Recognition of a GIY-YIG domain-containing protein by a helical minibinder

The target was a bacterial GIY-YIG domain-containing protein, and the sequence used may represent just one domain of it. Its binding site was largely helical, with contributions from a strand, nearby loops and the C-terminal tail.

Target sequence: MNTNKIIEIFKSEFEFIENKFIIIEEKINNLKASQNEFIYNPGVYIFIDNNLVIKVGRHFTNSRKRALEHIKANTRNELFEMKNLIHSHNSKVLLINLKDNQEFHWIAAVEIYLEQKLKPLIKTKRL

Starting sequence of the 64-residue minibinder: MTEKEKERKHLMRALRVVRKRKLRTVRKLIKVMKKGDDPERAKKLAKRAKNLQFLINDIEDYLN

Predicted complex (target, then binder):
């Protein structure tokens, strides 16, 4: 599933709150160097490699920082190791970040829906 | 489905999931604290549980 399709799914399901978010697409290797004003905002991060959704997650203060922490710590399962994203030419992160640091409940709603919908290779552990 | 029904559907789903994540985090925190050999992990788990409770409260406030 490519980033354009993921963006369509988000906009279709969450049109009533779409205007509260900004969507940022970055190559993994550019993530540290990005000059986008909103990249440090709270939000949902989505890792994509070769049109495979690797992980969906969220952070309430800095979604870029949390995304980078997963790569550094090599968050992994039997199917994928996130350290490998650094070496992929087609690895991206999609950030769906709040424009304002308010209404964090929508971050939770978006992250949880998209994780269930996109079925990432690395899932958040649940009961 | 109305816009209000969509909002409630998404937030109720999120609330169920966040509550389960908090319970799992608290259970892990208790185990780590009982073992007592990893205070940095205990701090991390405590912060995570607090942030999840903040989120639960935020969702509940919007729904009610």
């Amino acid at each position: 599933m490519n980033t354009n399709k993921i963006i369509e799914i988000f906009k279709s399901e969450f049109e009533f709150i779409e205007n509260k978010f900004i969507i940022i697409e970055e190559k993994i290797n550019n993530l540290k160097a990005s000059q986008n004003e909103f990249i440090y905002n709270p939000g949902v991060y989505i890792f994509i490699d070769n049109n495979l959704v690797i992980k969906v997650g969220r952070h309430f203060t800095n979604s870029r920082k949390r995304a980078l922490e997963h790569i550094k710590a090599n968050t992994r399962n039997e199917l994928f190791e996130m350290k490998n994203l650094i070496h992929s030419h087609n690895s991206k992160v999609l950030l769906i970040n709040l424009k304002d640091n308010q209404e964090f409940h929508w971050i939770a709603a978006v992250e949880i829906y998209l994780e269930q919908k996109l079925k990432p290779l690395i899932k958040t552990k649940r009961l | 489905m109305t816009e209000k029904e969509k909002e409630r559907k998404h937030l109720m789903r999120a609330l169920r999931v966040v509550r389960k994540r908090k319970l799992r985090t608290v259970r892990k925190l208790i185990k780590v604290m009982k073992k007592g050999d990893d205070p940095e992990r205990a701090k991390k788990l405590a912060k995570r549980a607090k942030n999840l409770q903040f989120l639960i409260n935020d969702i509940e406030d919007y729904l009610n």

On the target, F104, H105, W106, A108, A109 and I112 formed a mostly nonpolar helical surface, joined by the aromatic side chains of F14, F16, F60 and Y113. The site also included the polar residues E13, R58, E111, E115 and Q116, and the tail from T124 to L127. All structures and changes in binding described here were predicted by computation, and none was observed experimentally.

The starting binder engaged this site with two helices. On the first, E3 and E7 lay against target F16, H10 hydrogen-bonded to target E13, and L11 met target H105 and W106. Binder A14 faced target A108 and A109, R13 and V17 rested on target I112, and R21 formed salt bridges with target E111 and E115. On the second helix, L55 contacted target F60 and A108, while D58, I59 and Y62 gathered around target H105. Each mutant was compared with the parent sequence, meaning the best design up to that point.

The R13H substitution in the binder's first helix was predicted to leave binding about the same. The arginine had leaned on target I112, whereas the histidine lay against target Q116 and hydrogen-bonded to it. Binder A14 also lost its contact with target A108. The new polar interaction may have roughly offset the lost packing, and the parent sequence was kept.

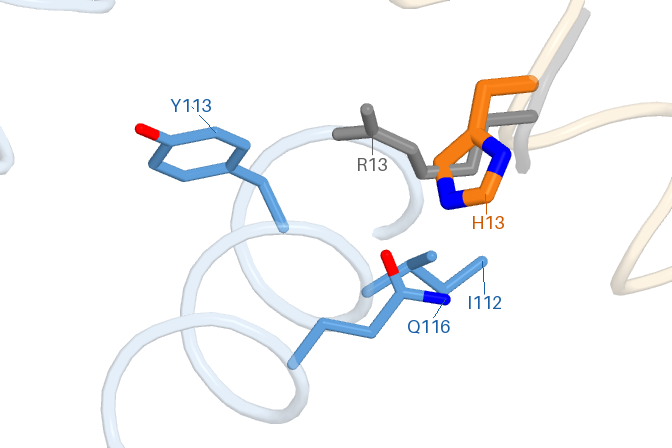
Binder R13H near target I112, Y113 and Q116, with the old side chain in gray, the new one in orange and target residues in blue. Here and below, any dashes link polar atoms that lie close in one sampled model; the text counts only contacts that most of the models share.

The K6N mutant was predicted to weaken binding greatly. Binder K6, early in the first helix, had only grazed target F16, yet the mutant could not be placed reliably on the target. So slight a contact did not explain the result. Asparagine favors helices less than lysine does and may have unsettled this end of the binder. Lysine was retained.

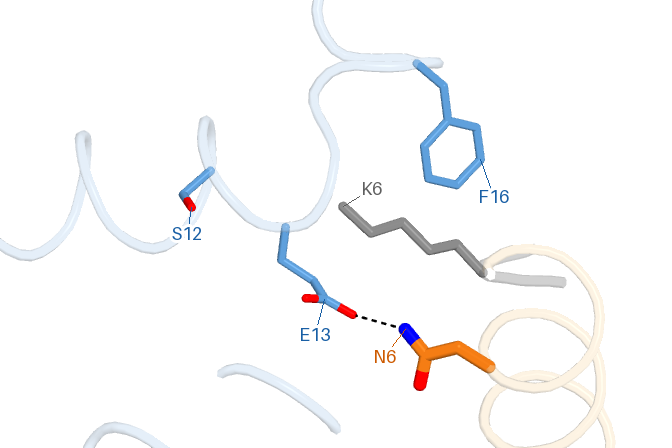
Binder K6N with target S12, E13 and F16.

A14I, in the middle of the first helix, was predicted to weaken binding severely and was discarded. The alanine's methyl group had sat against target A108 and A109, and with isoleucine no dependable bound arrangement emerged. Facing alanines allow helices to approach closely, so a larger, branched side chain probably could not fit without forcing them apart.

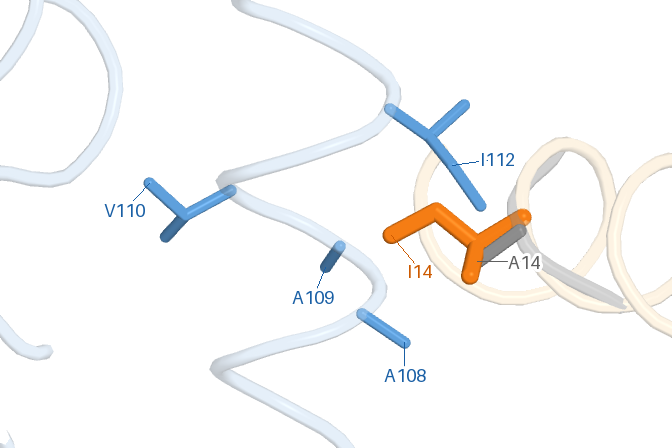
Binder A14I, laid onto the pose of the parent sequence, with target A108, A109, V110 and I112.

The R24Y substitution was predicted to strengthen binding. Farther along the first helix, the arginine had made only glancing contact with target K125, R126 and L127, whereas the tyrosine settled against target R126. An aromatic ring can lie favorably along an arginine, and removing a positive charge beside this basic tail may also have helped. The mutant became the parent sequence.

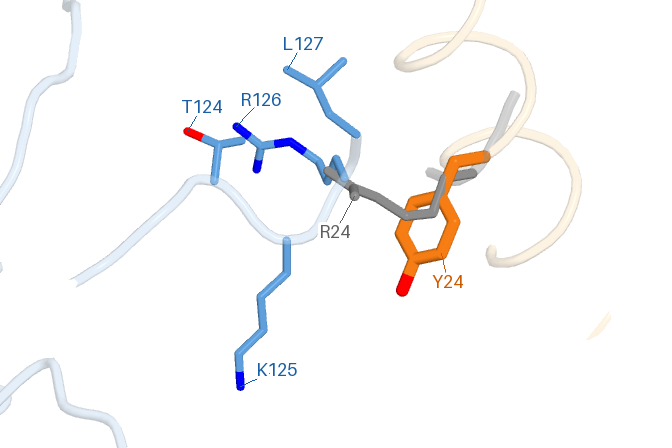
Binder R24Y beside target T124, K125, R126 and L127.

On the second helix, I59Y was predicted to weaken binding sharply. The isoleucine had rested against target H105, and the tyrosine mutant had no well-defined position on the target. The long phenolic side chain was probably too bulky for a region shared with binder L11, D58 and Y62. Isoleucine stayed.

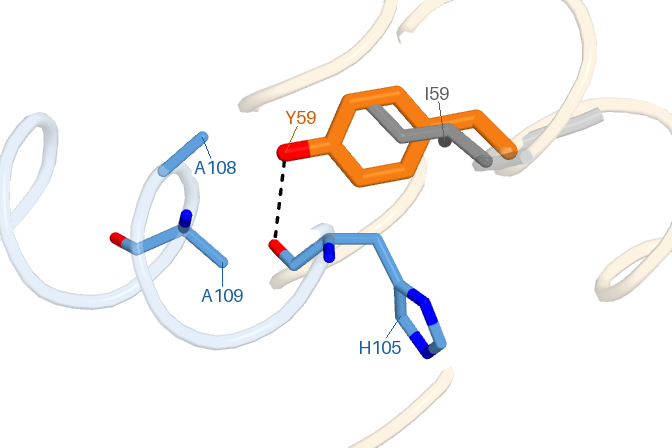
Binder I59Y with target H105, A108 and A109.

The double mutant V18L+N51D was predicted to strengthen binding. On the first helix, valine had scarcely reached target I112, but the longer leucine packed against it. Binder position 51, on the second helix, had no persistent target contact as either asparagine or aspartate. Better nonpolar packing was a plausible cause, although neither substitution was tested alone and the credit could not be assigned. Both were carried forward.

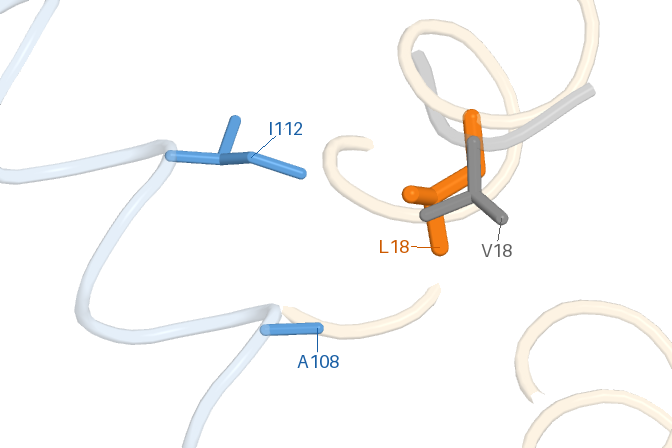
The binder's V18L substitution with target A108 and I112.

With L23A, predicted binding was essentially unchanged. Neither leucine nor alanine at this first-helix position made lasting contact with the target, so shortening the side chain apparently cost the interface little. The parent sequence kept its leucine.

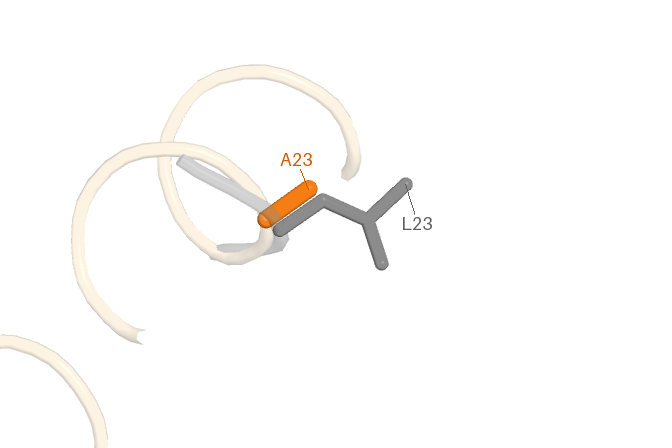
Binder L23A, with no target residue close enough to be drawn.

K20L, also on the first helix, was predicted to have little effect on binding. The lysine had brushed target R126 and L127, and the leucine made closer nonpolar contact with L127. A contact with the very end of the target chain, which may be mobile, perhaps offered little advantage. The substitution was not adopted.

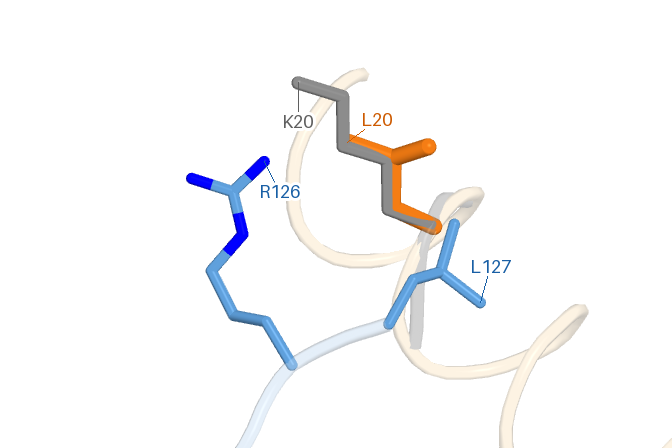
Binder K20L next to target R126 and L127.

The L11F mutant was predicted to weaken binding markedly and was set aside. Phenylalanine preserved the leucine's contacts with target H105 and W106 and also reached A109. Elsewhere, binder V17 gained contact with target L127, but binder Y24 lost its contact with that residue and binder Y62 parted from target W106. These scattered changes suggested that the ring had shifted the binder's seating, gaining a local contact at the expense of the overall fit.

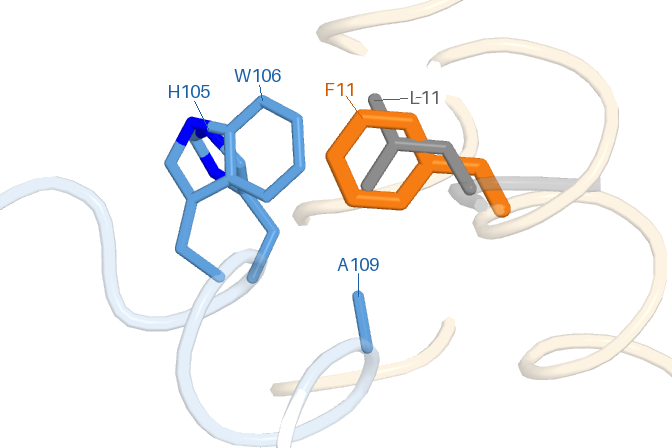
Binder L11F with target H105, W106 and A109.

The charge reversal K20E was predicted to leave binding much as it was. Where lysine had skimmed target R126 and L127, glutamate only skimmed R126, and binder R21 gained contact with target L127. No salt bridge formed between the glutamate and target R126, which may explain why the complementary charge brought no clear benefit. Lysine remained in the parent sequence.

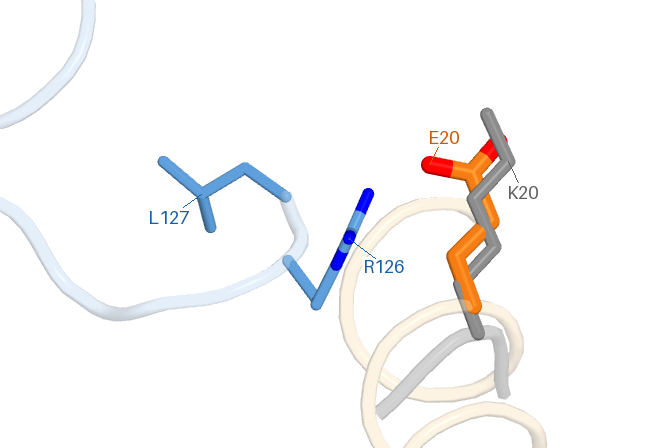
Binder K20E next to target R126 and L127.

A14M+D58Y, with a substitution in each helix, was predicted to weaken binding greatly. In the parent sequence, A14 touched target A109, while D58 lay against target H105 and hydrogen-bonded to both its backbone and its side chain. The mutant gave no trustworthy model of the complex. Methionine may have crowded position 14, as isoleucine seemed to, and tyrosine may have fitted poorly beside target H105, but the effects could not be separated. Neither substitution was kept.

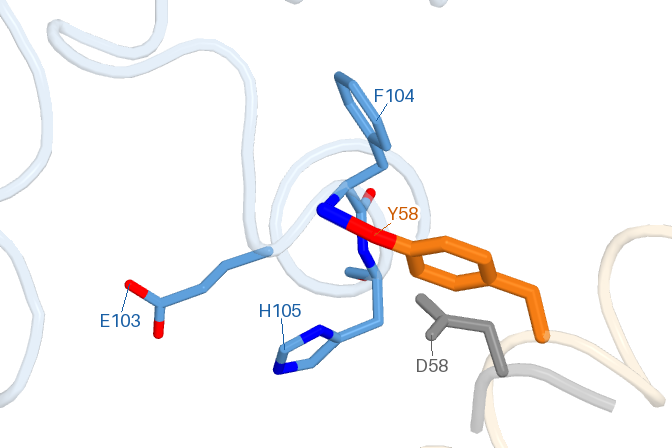
The binder's D58Y substitution with target E103, F104 and H105.

The D58E substitution was predicted to strengthen binding. Glutamate, longer by a methylene group, gave up the aspartate's hydrogen bonds and close packing with target H105 and made only light contact with target F104 and H105. The contacts therefore did not account for the gain. One possibility was that glutamate, which suits a helix better than aspartate, steadied the second helix while preserving the charge. E58 entered the parent sequence.

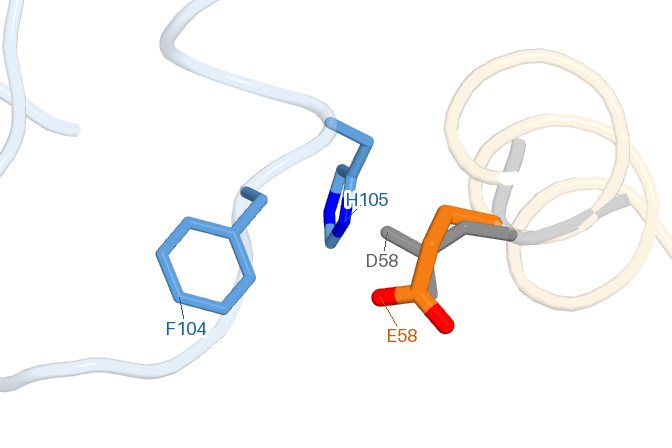
Binder D58E with target F104 and H105.

When R13H was made in this updated parent sequence, it was again predicted to make little difference to binding. The arginine's contact with target I112 gave way to a hydrogen bond between the histidine and target Q116. The exchange appeared to be about even in this background too, and arginine was retained.

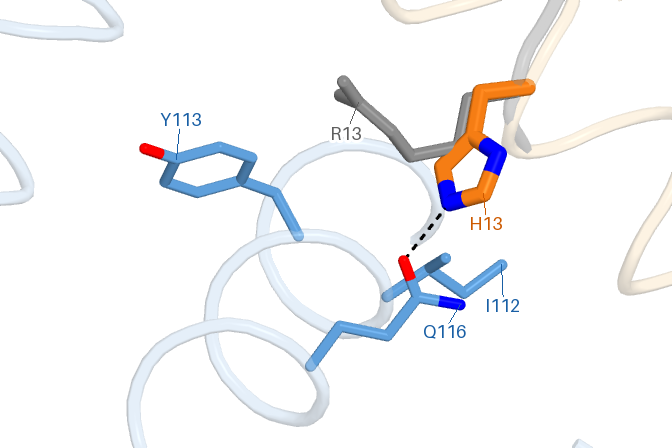
Binder R13H with target I112, Y113 and Q116.

R21F was predicted to weaken binding severely. From the first helix, the arginine had paired with target E111 and E115 and lain against T124, despite the nearby positive charge of target R58. Phenylalanine contacted target R126 instead. Losing the salt bridges to the acidic pair probably far outweighed any relief of repulsion, and the parent sequence stood.

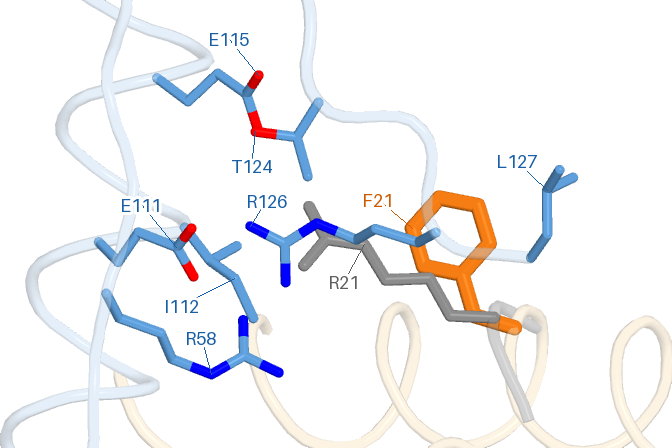
Binder R21F among target R58, E111, I112, E115, T124, R126 and L127.

The L11S substitution was predicted to weaken binding drastically and was dropped. Leucine had covered target H105 and W106, whereas the serine mutant found no convincing placement. A small polar side chain presumably could not supply that nonpolar packing. Taken with L11F, this suggested that the position needed both hydrophobic character and a particular size.

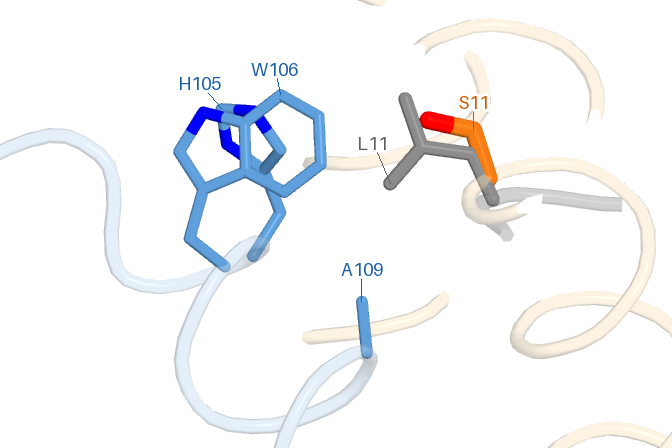
Binder L11S with target H105, W106 and A109.

Near the end of the second helix, Y62F was predicted to be roughly neutral for binding. Phenylalanine lay against target H105 and W106 just as tyrosine had, implying that the ring made the contact and the hydroxyl added little. Tyrosine was kept.

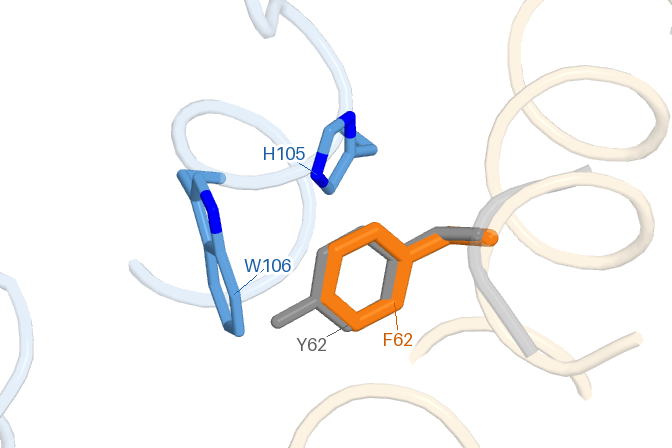
Binder Y62F with target H105 and W106.

The L52D mutant was predicted to strengthen binding greatly. On the second helix, leucine had made only marginal contact with target R58, whereas aspartate formed a salt bridge with it. Contacts also appeared between binder L23 and target L127, binder Y24 and target K125, and binder F54 and target F60. The carboxylate gave target R58 a complementary partner and may have eased its repulsion of binder R21, letting the binder settle more closely. The substitution was carried forward.

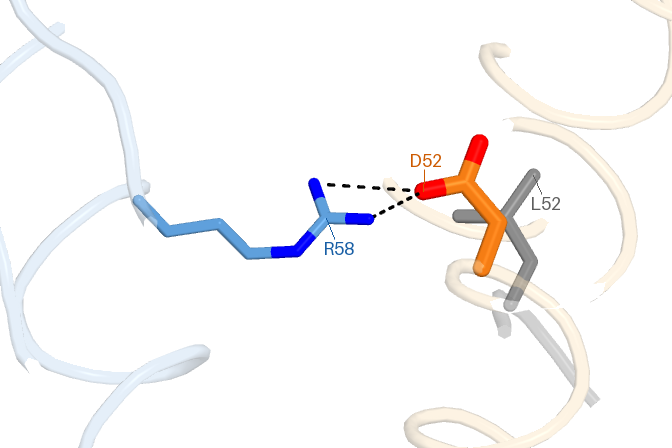
Binder L52D with target R58.

The best design overall was thus V18L+R24Y+N51D+L52D+D58E. It was predicted to bind far more strongly than the starting design, and its interface was modelled with confidence.

Final sequence: MTEKEKERKHLMRALRVLRKRKLYTVRKLIKVMKKGDDPERAKKLAKRAKDDQFLINEIEDYLN

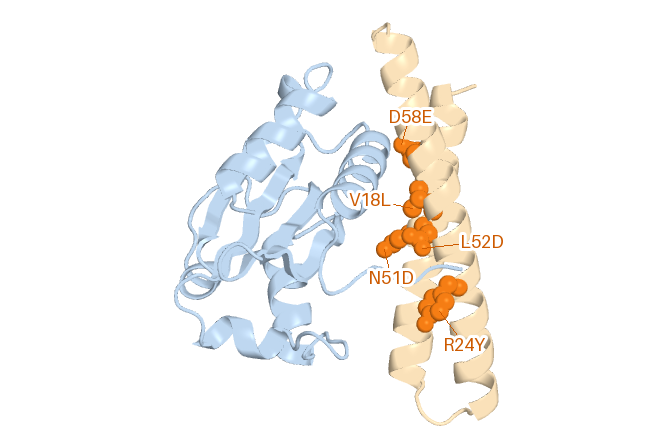
The whole final complex, with the target in pale blue, the binder in pale orange and the side chains that differ from the start as orange spheres.

Against this target, the predictions favored a closely fitted nonpolar center: alanine at binder position 14 opposite the target's alanines, leucine at 11 against target H105 and W106, and isoleucine at 59 against target H105. Either tyrosine or phenylalanine served at binder position 62. Beside this center they favored complementary charges, with arginine at 21 for target E111 and E115 and aspartate at 52 for target R58. They also preferred tyrosine at 24 along the target's tail, glutamate at 58, and leucine at 18 against target I112, the last tested only together with aspartate at 51. Binder H10 kept its hydrogen bond to target E13 and its aromatic neighbors in the final complex, but was never varied.

Binder positions 13, 20 and 23 tolerated the substitutions tried without clear gain. The changes to avoid, according to the predictions, were added bulk at binder positions 14 and 59, an aromatic or small polar residue at 11, an aromatic ring in place of the charge at 21, and asparagine at 6.